# Maturing a Helical Minibinder Against a Ferredoxin, One Change at a Time

The most distinctive residue at this site is a proline. It sits on a loop of the target, rigid and greasy, beside a cysteine and close to small polar residues. A binder that covers it has to offer side chains that lie well against a compact, nonpolar ring while coping with the polar, mostly acidic protein around it.

The target is a ferredoxin from candidate division MSBL1, and the sequence shown may be one domain of it. Ferredoxins are small electron-carrying proteins that hold iron–sulfur clusters, usually through cysteines. The binder is an 89-residue minibinder.

Nothing here was measured in a laboratory: the structures are computed, and each change was judged by how a structure prediction model rated the resulting interface. Whether any of these designs really binds is unknown.

Target sequence: MAEVSIDQDTCTGCGTCAALCGDVFEIGSAGKAQLVEEYQGDDPASGTVPDDIGCTQTGADSCPVNAITVE

Starting binder sequence: SNREAALFRIIGARLIEFADRWVDELLREGIDEETVSREDAERAFEEFEREILREVADEYDEEEAREVLDRYRRVFYTIVRFLLRRRLQ

Predicted starting complex, target first:
């Protein structure tokens, strides 16, 4: 399990993370990146993701403003 | 700002479209994730840059567009390599 967090204040809503890794990331109704509901913790911008999904880190690495952290 | 965020959204959508087209061309030439070079990616990004600067010129000045483009330049090679890998799975 990887810990994923999205700094929605920094996020521009560009959508590259979702384009590369739609299994994990989506653009929410406020126009900001969030985790798909299955992986959300207490809020849409953070949670835990199975290690075997395969695109989580690449989705995060595609962010032009570095808003996504995977630990 | 709302203005800067809108530019990130415009350029981001266009970048994915451009990268998809370029990856299809690379695959037709027999180039894959292991053989695509950073130098070729830089030249492709310069072409993308020219397209974007022309597309947004009515609403954004060149300096503000280039600031956003520079943020995407840093991630473009990563995006291309991933798209190449995904095509071959």
């Amino acid at each position: 399990m990887a810990e994923v967090s999205i700094d929605q204040d920094t996020c521009t809503g560009c959508g590259t993370c979702a384009a590369l890794c739609g299994d994990v990331f989506e653009i929410g109704s406020a126009g900001k990146a969030q985790l798909v509901e299955e992986y959300q913790g207490d809020d849409p911008a953070s949670g835990t993701v199975p290690d075997d999904i395969g695109c989580t880190q690449t989705g995060a690495d595609s962010c032009p403003v570095n808003a996504i952290t995977v630990e | 700002s709302n203005r800067e965020a809108a530019l990130f959204r415009i350029i981001g959508a266009r970048l994915i479209e451009f990268a998809d087209r370029w990856v299809d061309e690379l695959l037709r030439e027999g180039i894959d994730e292991e053989t695509v070079s950073r130098e070729d990616a830089e030249r492709a990004f310069e072409e993308f840059e020219r397209e974007i600067l022309r597309e947004v010129a009515d609403e954004y000045d060149e300096e503000e567009a280039r600031e956003v483009l520079d943020r995407y330049r840093r991630v473009f090679y990563t995006i291309v390599r991933f798209l190449l890998r995904r095509r071959l799975q």

The proline is P64 of the target. In the starting model, binder residues F8, R71 and Y72 all lay against it. F8 belonged to helix 1 of the binder, along with R9, which reached the loop at T12 and G13, and I16, which met A19. Helix 3 supplied R71 and Y72, then V75, I79, F82 and R86, which ran along target residues S62, L20, C55 and T58. Each step below altered the parent sequence, meaning the best design so far, and a change was carried forward only if the model rated it better.

## R9K

This step replaced the arginine at position 9, on helix 1, with lysine. Predicted binding was greatly reduced, and the parent sequence stayed as it was. In the parent, the R9 side chain hydrogen-bonded to the backbone of target T12 and rested on G13. K9 kept the contact with G13 but lost the hydrogen bond. Both side chains are positively charged, so charge alone does not account for the drop. A likely reason is that arginine has more hydrogen-bonding groups to offer an exposed backbone than lysine does.

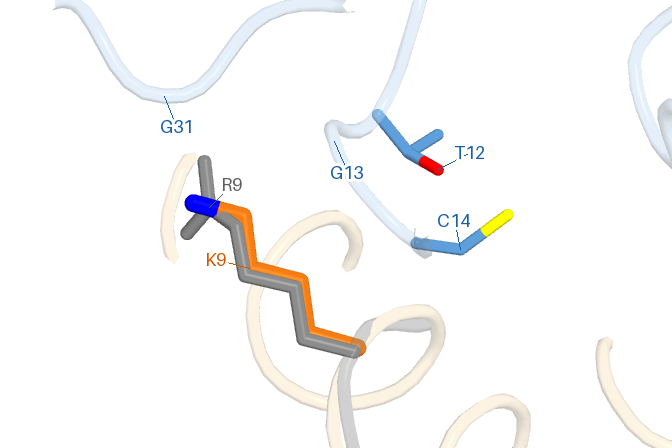
The R9K change in close-up, with the old side chain in gray, the new one in orange and target residues T12, G13, C14 and G31 in blue. In every panel, a dashed line is a polar contact in that particular model; the description keeps to bonds found in a majority of the models.

## R71Q + I79L

Two helix 3 residues changed together here: arginine 71 became glutamine and isoleucine 79 became leucine. The pair was predicted to diminish binding by a wide margin, so neither was kept. R71 had lain against target P64, and I79 had filled the space between L20 and S62. With both changed, the model no longer placed the binder with confidence, so the new contacts cannot be read. Glutamine lacks arginine's positive charge, which may have mattered on this acidic target, but the step cannot divide the loss between the two positions.

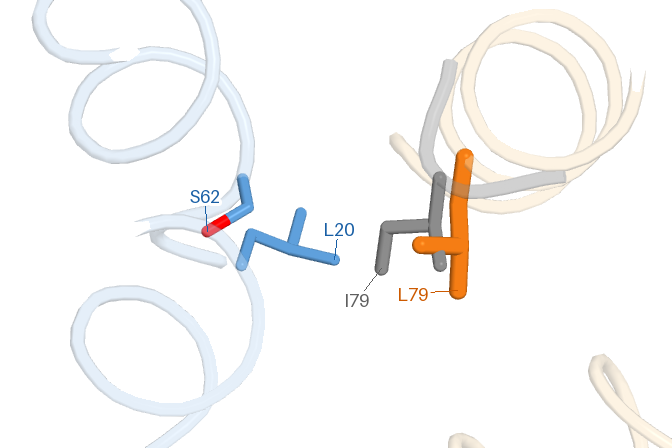
The I79L change in close-up, with target residues L20 and S62.

## R71F

This time position 71 changed alone, from arginine to phenylalanine. The variant was far less likely to bind, by the model, and the parent sequence was retained. R71 had rested on P64, a nonpolar residue that might seem a natural partner for an aromatic ring. Yet the model lost its confident placement of the complex. One inference is that the positive charge at 71 was worth more than extra greasy surface, since the target carries many acidic residues and very few basic ones.

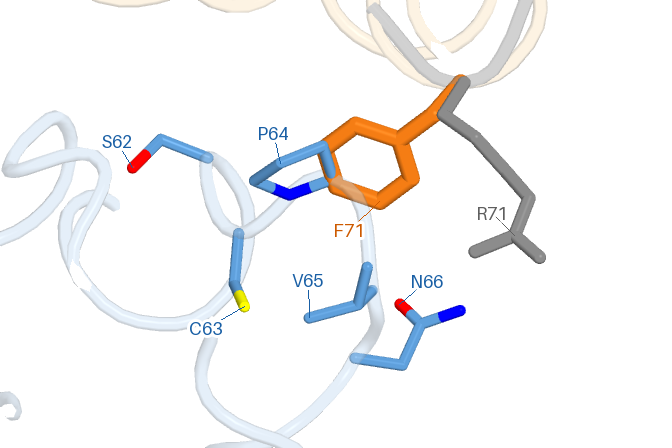
The R71F change, with the variant laid onto the earlier design's pose and target residues S62, C63, P64, V65 and N66 shown.

## A5L + F82W

Both changes in this step enlarged a side chain: alanine 5 on helix 1 became leucine, and phenylalanine 82 on helix 3 became tryptophan. Predicted binding fell sharply, and the parent sequence did not change. On paper the contacts looked richer. L5 now pressed against T12, which A5 had only grazed. W82 kept F82's contacts with L20, C55 and T58 and added a hydrogen bond to the backbone of L20, while R9 gained one to the backbone of G31. The listed contacts therefore do not explain the result. Added bulk may have strained the fit, though which change was responsible remains open.

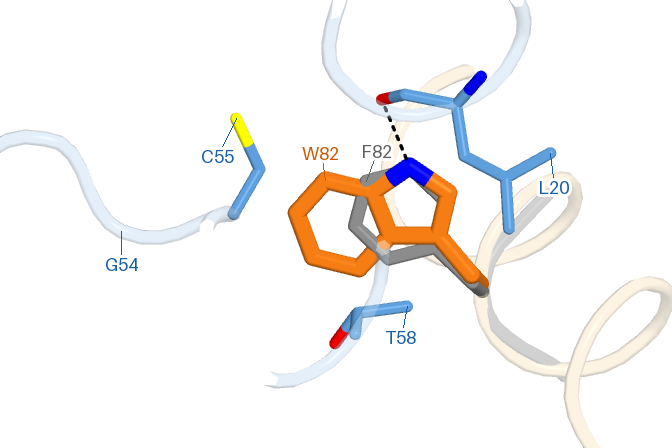
The F82W change in close-up, with target residues L20, G54, C55 and T58.

## F8Y + R71V

Here phenylalanine 8 on helix 1 became tyrosine, and arginine 71 on helix 3 became valine. Together they were predicted to diminish binding strongly, and both were dropped. In the parent, F8 covered T12, P64 and V65, while R71 shared the P64 surface. The variant had no placement the model trusted, so its contacts say little. Valine is uncharged, and the loss of positive charge at 71 is a plausible contributor, but this step alone cannot separate it from the hydroxyl added at position 8.

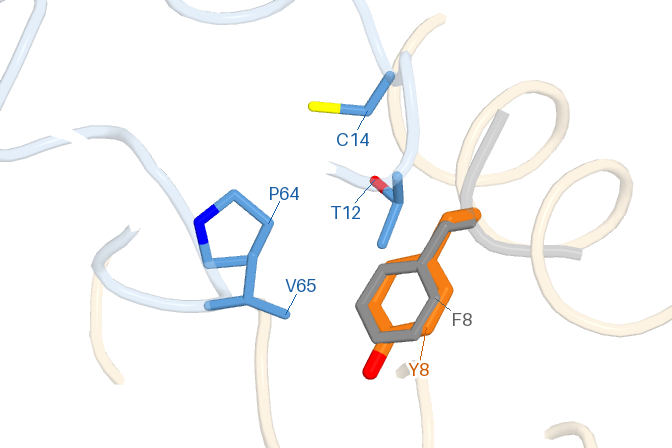
The F8Y change in close-up, with target residues T12, C14, P64 and V65.

## R9K + V75D

Lysine at position 9 returned, now joined by aspartate in place of valine 75 on helix 3. Predicted binding was again greatly reduced, and the parent sequence stood. R9 had held the backbone of T12, and V75 had rested against S62; neither contact could be traced in the variant, whose pose was uncertain. R9K had already brought a large drop by itself, so the share due to V75D is unknown. Adding a negative charge to face an acidic target would, however, be expected to hurt.

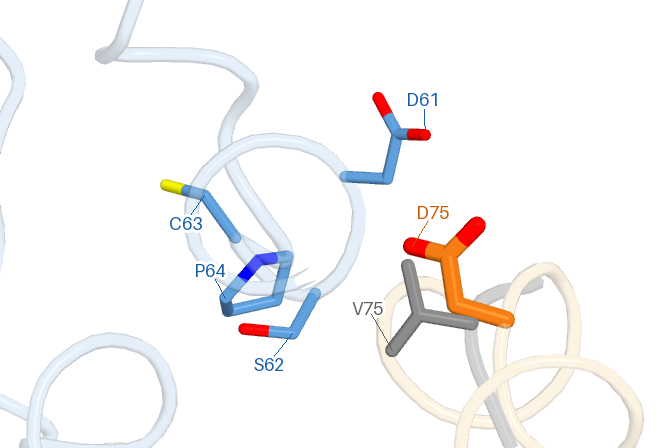
The V75D change, with the variant laid onto the earlier design's pose and target residues D61, S62, C63 and P64 shown.

## F8H + Y72L

Two aromatic residues that met P64 were altered: phenylalanine 8 became histidine, and tyrosine 72 became leucine. By the model, this variant was much less likely to bind, and the parent sequence was kept. F8 had touched T12, P64 and V65 from helix 1, and Y72 had met P64 from helix 3. Afterwards no reliable arrangement emerged. Histidine is more polar than phenylalanine, and leucine has no flat ring, so the nonpolar, aromatic cover over P64 was probably weakened. The two effects were not separated.

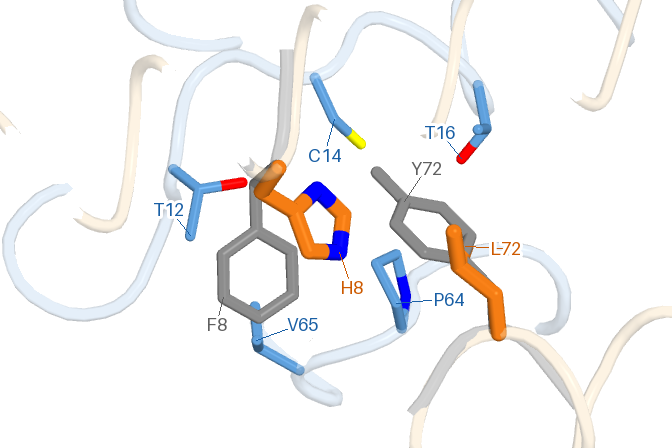
The F8H and Y72L changes, with the variant laid onto the earlier design's pose and target residues C14, T12, T16, P64 and V65 shown.

## F82H

Phenylalanine 82, on helix 3, became histidine. Predicted binding was improved, a plain gain, and H82 became part of the parent sequence. F82 had made only nonpolar contacts, with L20, C55 and T58. H82 kept L20 and T58, gave up C55, and added a side-chain hydrogen bond to the backbone of L20. Histidine is both aromatic and polar, and that combination may suit a spot where a greasy side chain lies next to exposed backbone. The hydrogen bond cannot be the whole story, because W82 made one too, in a variant that also carried A5L and fared badly.

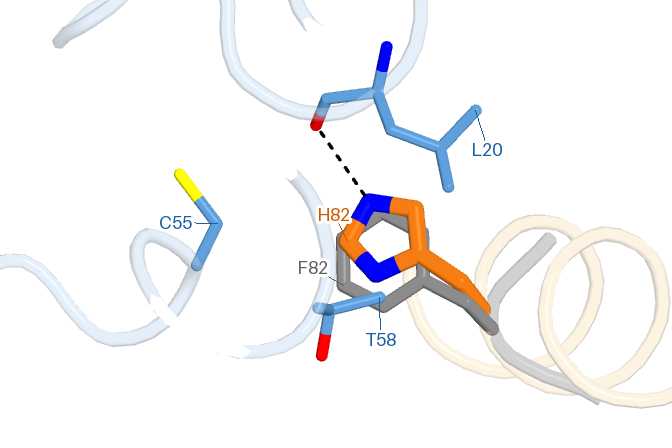
The F82H change in close-up, with target residues L20, C55 and T58.

## A5G

Alanine 5, on helix 1, became glycine, the smallest possible trim. It was predicted to diminish binding greatly, and A5 remained. The direct contacts offer little explanation: both residues only skimmed T12, and elsewhere L83 of the binder even gained a contact with L20. Glycine is more flexible than alanine and tends to weaken helices, so a less stable helix 1 is a reasonable guess, though no more than that.

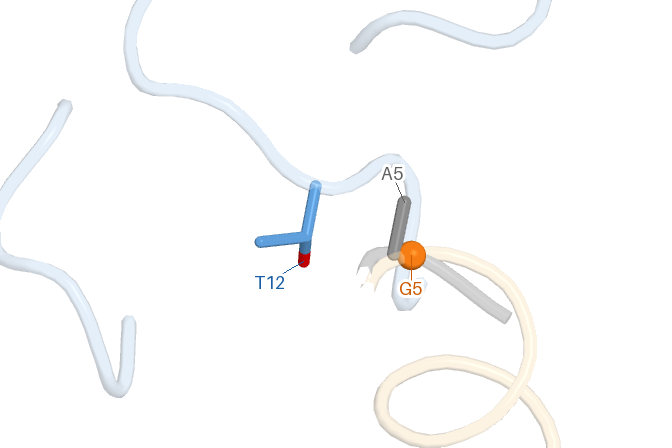
The A5G change in close-up, with target residue T12.

## H82N + R86P

This step changed two helix 3 residues, histidine 82 to asparagine and arginine 86 to proline. Predicted binding dropped by a large margin, and the parent sequence was unchanged. H82 had bonded to the backbone of L20 and rested on L20 and T58, while the R86 side chain had hydrogen-bonded to the backbone of A19. The variant gave no dependable pose. Proline cannot make arginine's hydrogen bonds and fits poorly within a helix, so it may well have done harm, but the contribution of N82 cannot be told apart.

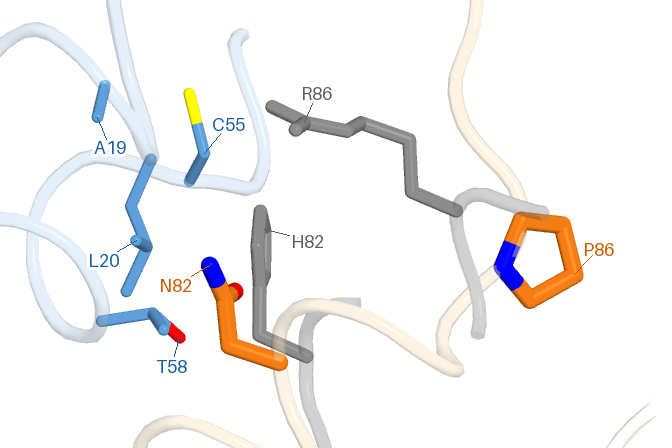
The H82N and R86P changes, with the variant laid onto the earlier design's pose and target residues A19, L20, C55 and T58 shown.

## I79Y + H82V

Isoleucine 79 became tyrosine and histidine 82 became valine, both on helix 3. The model rated this variant far less likely to bind, and neither change was adopted. I79 had sat against L20 and S62, with H82 close by on L20 and T58. The altered pair left the model unsure how the two proteins met. Tyrosine is much larger than isoleucine, and valine cannot supply histidine's side-chain hydrogen bond; either could have contributed.

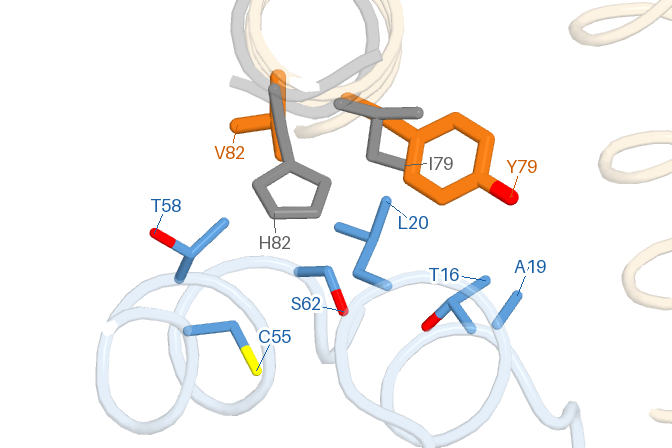
The I79Y and H82V changes in close-up, with target residues T16, A19, L20, C55, T58 and S62.

## I79Y

The tyrosine at position 79 was then tested alone, with H82 left in place. Predicted binding was still greatly reduced, so I79 stayed. This isolates the earlier result in part: I79Y was enough to cause a large loss without H82V. I79 had nestled against L20 and S62, and with Y79 the confident pose disappeared. The simplest inference is size, since a bulky ring probably does not fit where a compact, branched side chain did.

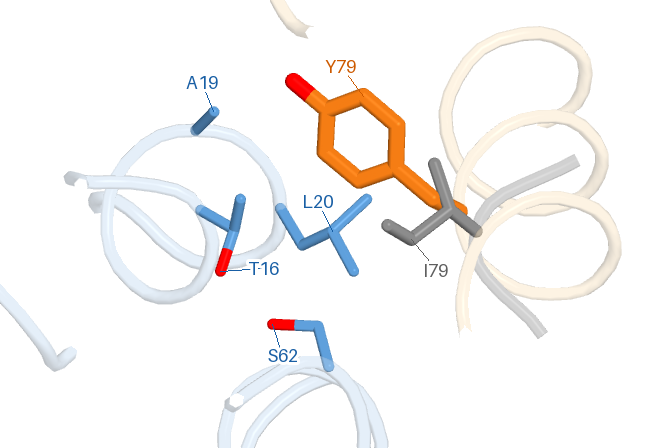
The I79Y change in close-up, with target residues T16, A19, L20 and S62.

## F8Y

Tyrosine at position 8 also came back by itself. Predicted binding was essentially unchanged, and the parent sequence kept F8. Y8 held the same three partners as F8: T12, P64 and V65. Elsewhere, the side chain of R74 lost its hydrogen bond to the backbone of P64, without a visible penalty. The aromatic ring probably does most of the work here, with the extra hydroxyl making little difference. The large loss seen earlier with F8Y + R71V is thus hard to blame on tyrosine alone, although position 82 differed between the two parents.

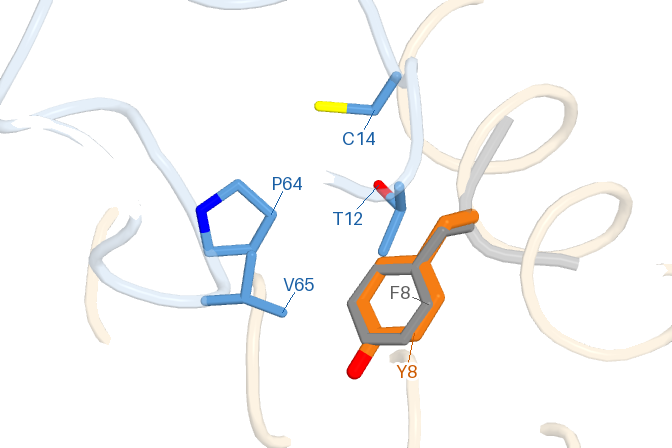
The F8Y change in close-up, with target residues T12, C14, P64 and V65.

## R71K + Y72F

Neighboring helix 3 residues changed together: arginine 71 became lysine, and tyrosine 72 became phenylalanine. The pair was predicted to boost binding, a plain improvement, and both entered the parent sequence. K71 still lay against P64 and kept the positive charge. F72 held on to P64 and also reached C14. Around them, R9 gained a hydrogen bond to the backbone of G31, I16 touched T16, and V75 met P64. Losing tyrosine's polar hydroxyl may have suited this nonpolar patch, but the two changes were never tested apart, so the gain belongs to the pair.

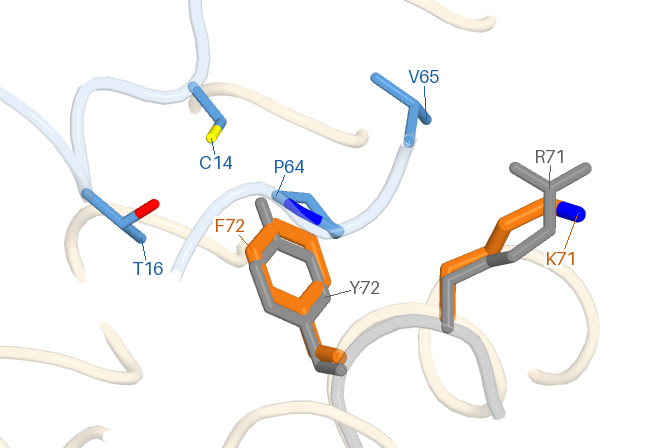
The Y72F and R71K changes in close-up, with target residues C14, T16, P64 and V65.

## E51M

Glutamate 51, on helix 2, became methionine. Predicted binding was about the same, and E51 was retained. Neither side chain had a steady contact with the target, which fits the flat result: a change in charge and greasiness so far from the interface had little to act on.

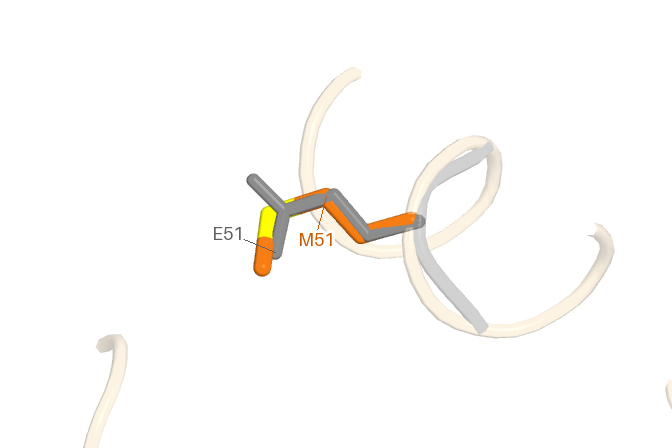
The E51M change in close-up, with no target residue near enough to be drawn.

## F72L

Phenylalanine 72, on helix 3, became leucine. The change was predicted to diminish binding severely, and F72 was kept. F72 had covered C14 and P64; with L72 the model found no placement it could support. Leucine is also nonpolar, so greasiness alone seems not to be enough, and a flat aromatic ring is the likelier requirement. The earlier failure of F8H + Y72L is consistent with this.

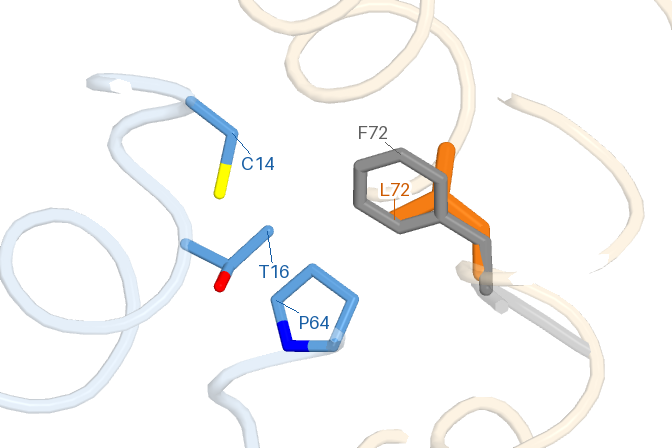
The F72L change in close-up, with target residues C14, T16 and P64.

## F8G

Phenylalanine 8, on helix 1, became glycine, removing the side chain altogether. Predicted binding was greatly reduced, and the parent sequence kept F8. Contact with T12, P64 and V65 vanished, leaving only a faint brush with C14. R9 lost its hydrogen bond to G31 and H82 its bond to L20, while L83 picked up L20. Without an aromatic ring at 8, the loop was probably left uncovered.

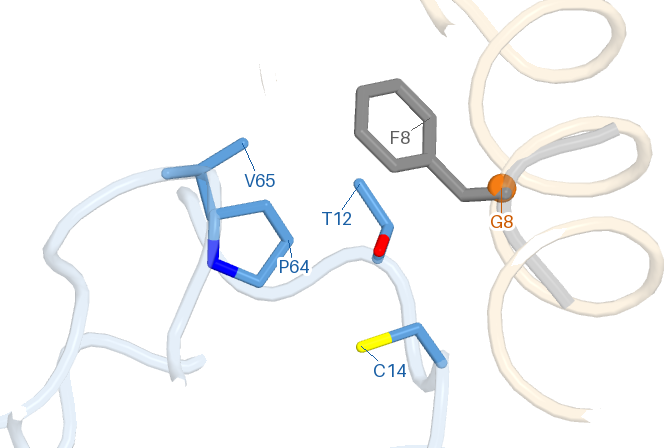
The F8G change in close-up, with target residues T12, C14, P64 and V65.

## The best design

The overall best is the parent sequence that stood after the last step, which carries F82H, R71K and Y72F. The model rated it far better than the starting design, with a confident predicted interface.

Final binder sequence: SNREAALFRIIGARLIEFADRWVDELLREGIDEETVSREDAERAFEEFEREILREVADEYDEEEAREVLDKFRRVFYTIVRHLLRRRLQ

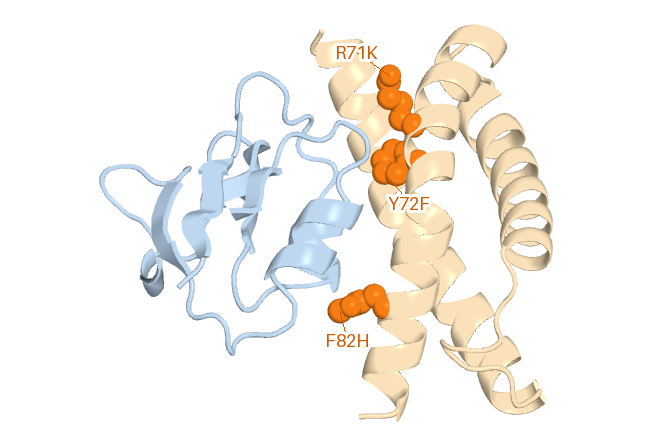
The whole final complex, with the target in pale blue, the binder in pale orange and the side chains that differ from the start as orange spheres.

## What this target wants from a binder

The predictions favor an aromatic cover over P64, built from two helices. Position 8 needs a ring: phenylalanine and tyrosine were rated alike, while glycine was far worse. Position 72 also favors an aromatic, and leucine is one to avoid. Phenylalanine is the current choice there, though its advantage over tyrosine was seen only alongside R71K.

Beside that cover, position 71 appears to want a positive charge. Arginine and lysine both appeared in well-rated designs, whereas phenylalanine alone was poor, and glutamine and valine failed in company with other changes. At position 9, arginine is favored over lysine, and in the final model it hydrogen-bonds to the backbone of T12 and G31.

Further along helix 3, position 79 favors a compact, branched, nonpolar side chain against L20 and S62. Tyrosine is too much there, and leucine remains unresolved. Position 82 favors histidine, which joins a ring to a hydrogen bond with the backbone of L20; tryptophan, asparagine and valine were tried only in pairs. R86, bonded to the backbone of A19 and L20, is best left alone, and proline there looks risky. A negative charge at position 75 is also a doubtful choice, though never tested alone.

Finally, small residues at the edge can matter. A5 barely meets the target, yet glycine there was heavily penalized, for reasons the contacts do not show. Position 51, away from the interface, tolerated its one change and offers little leverage on predicted binding.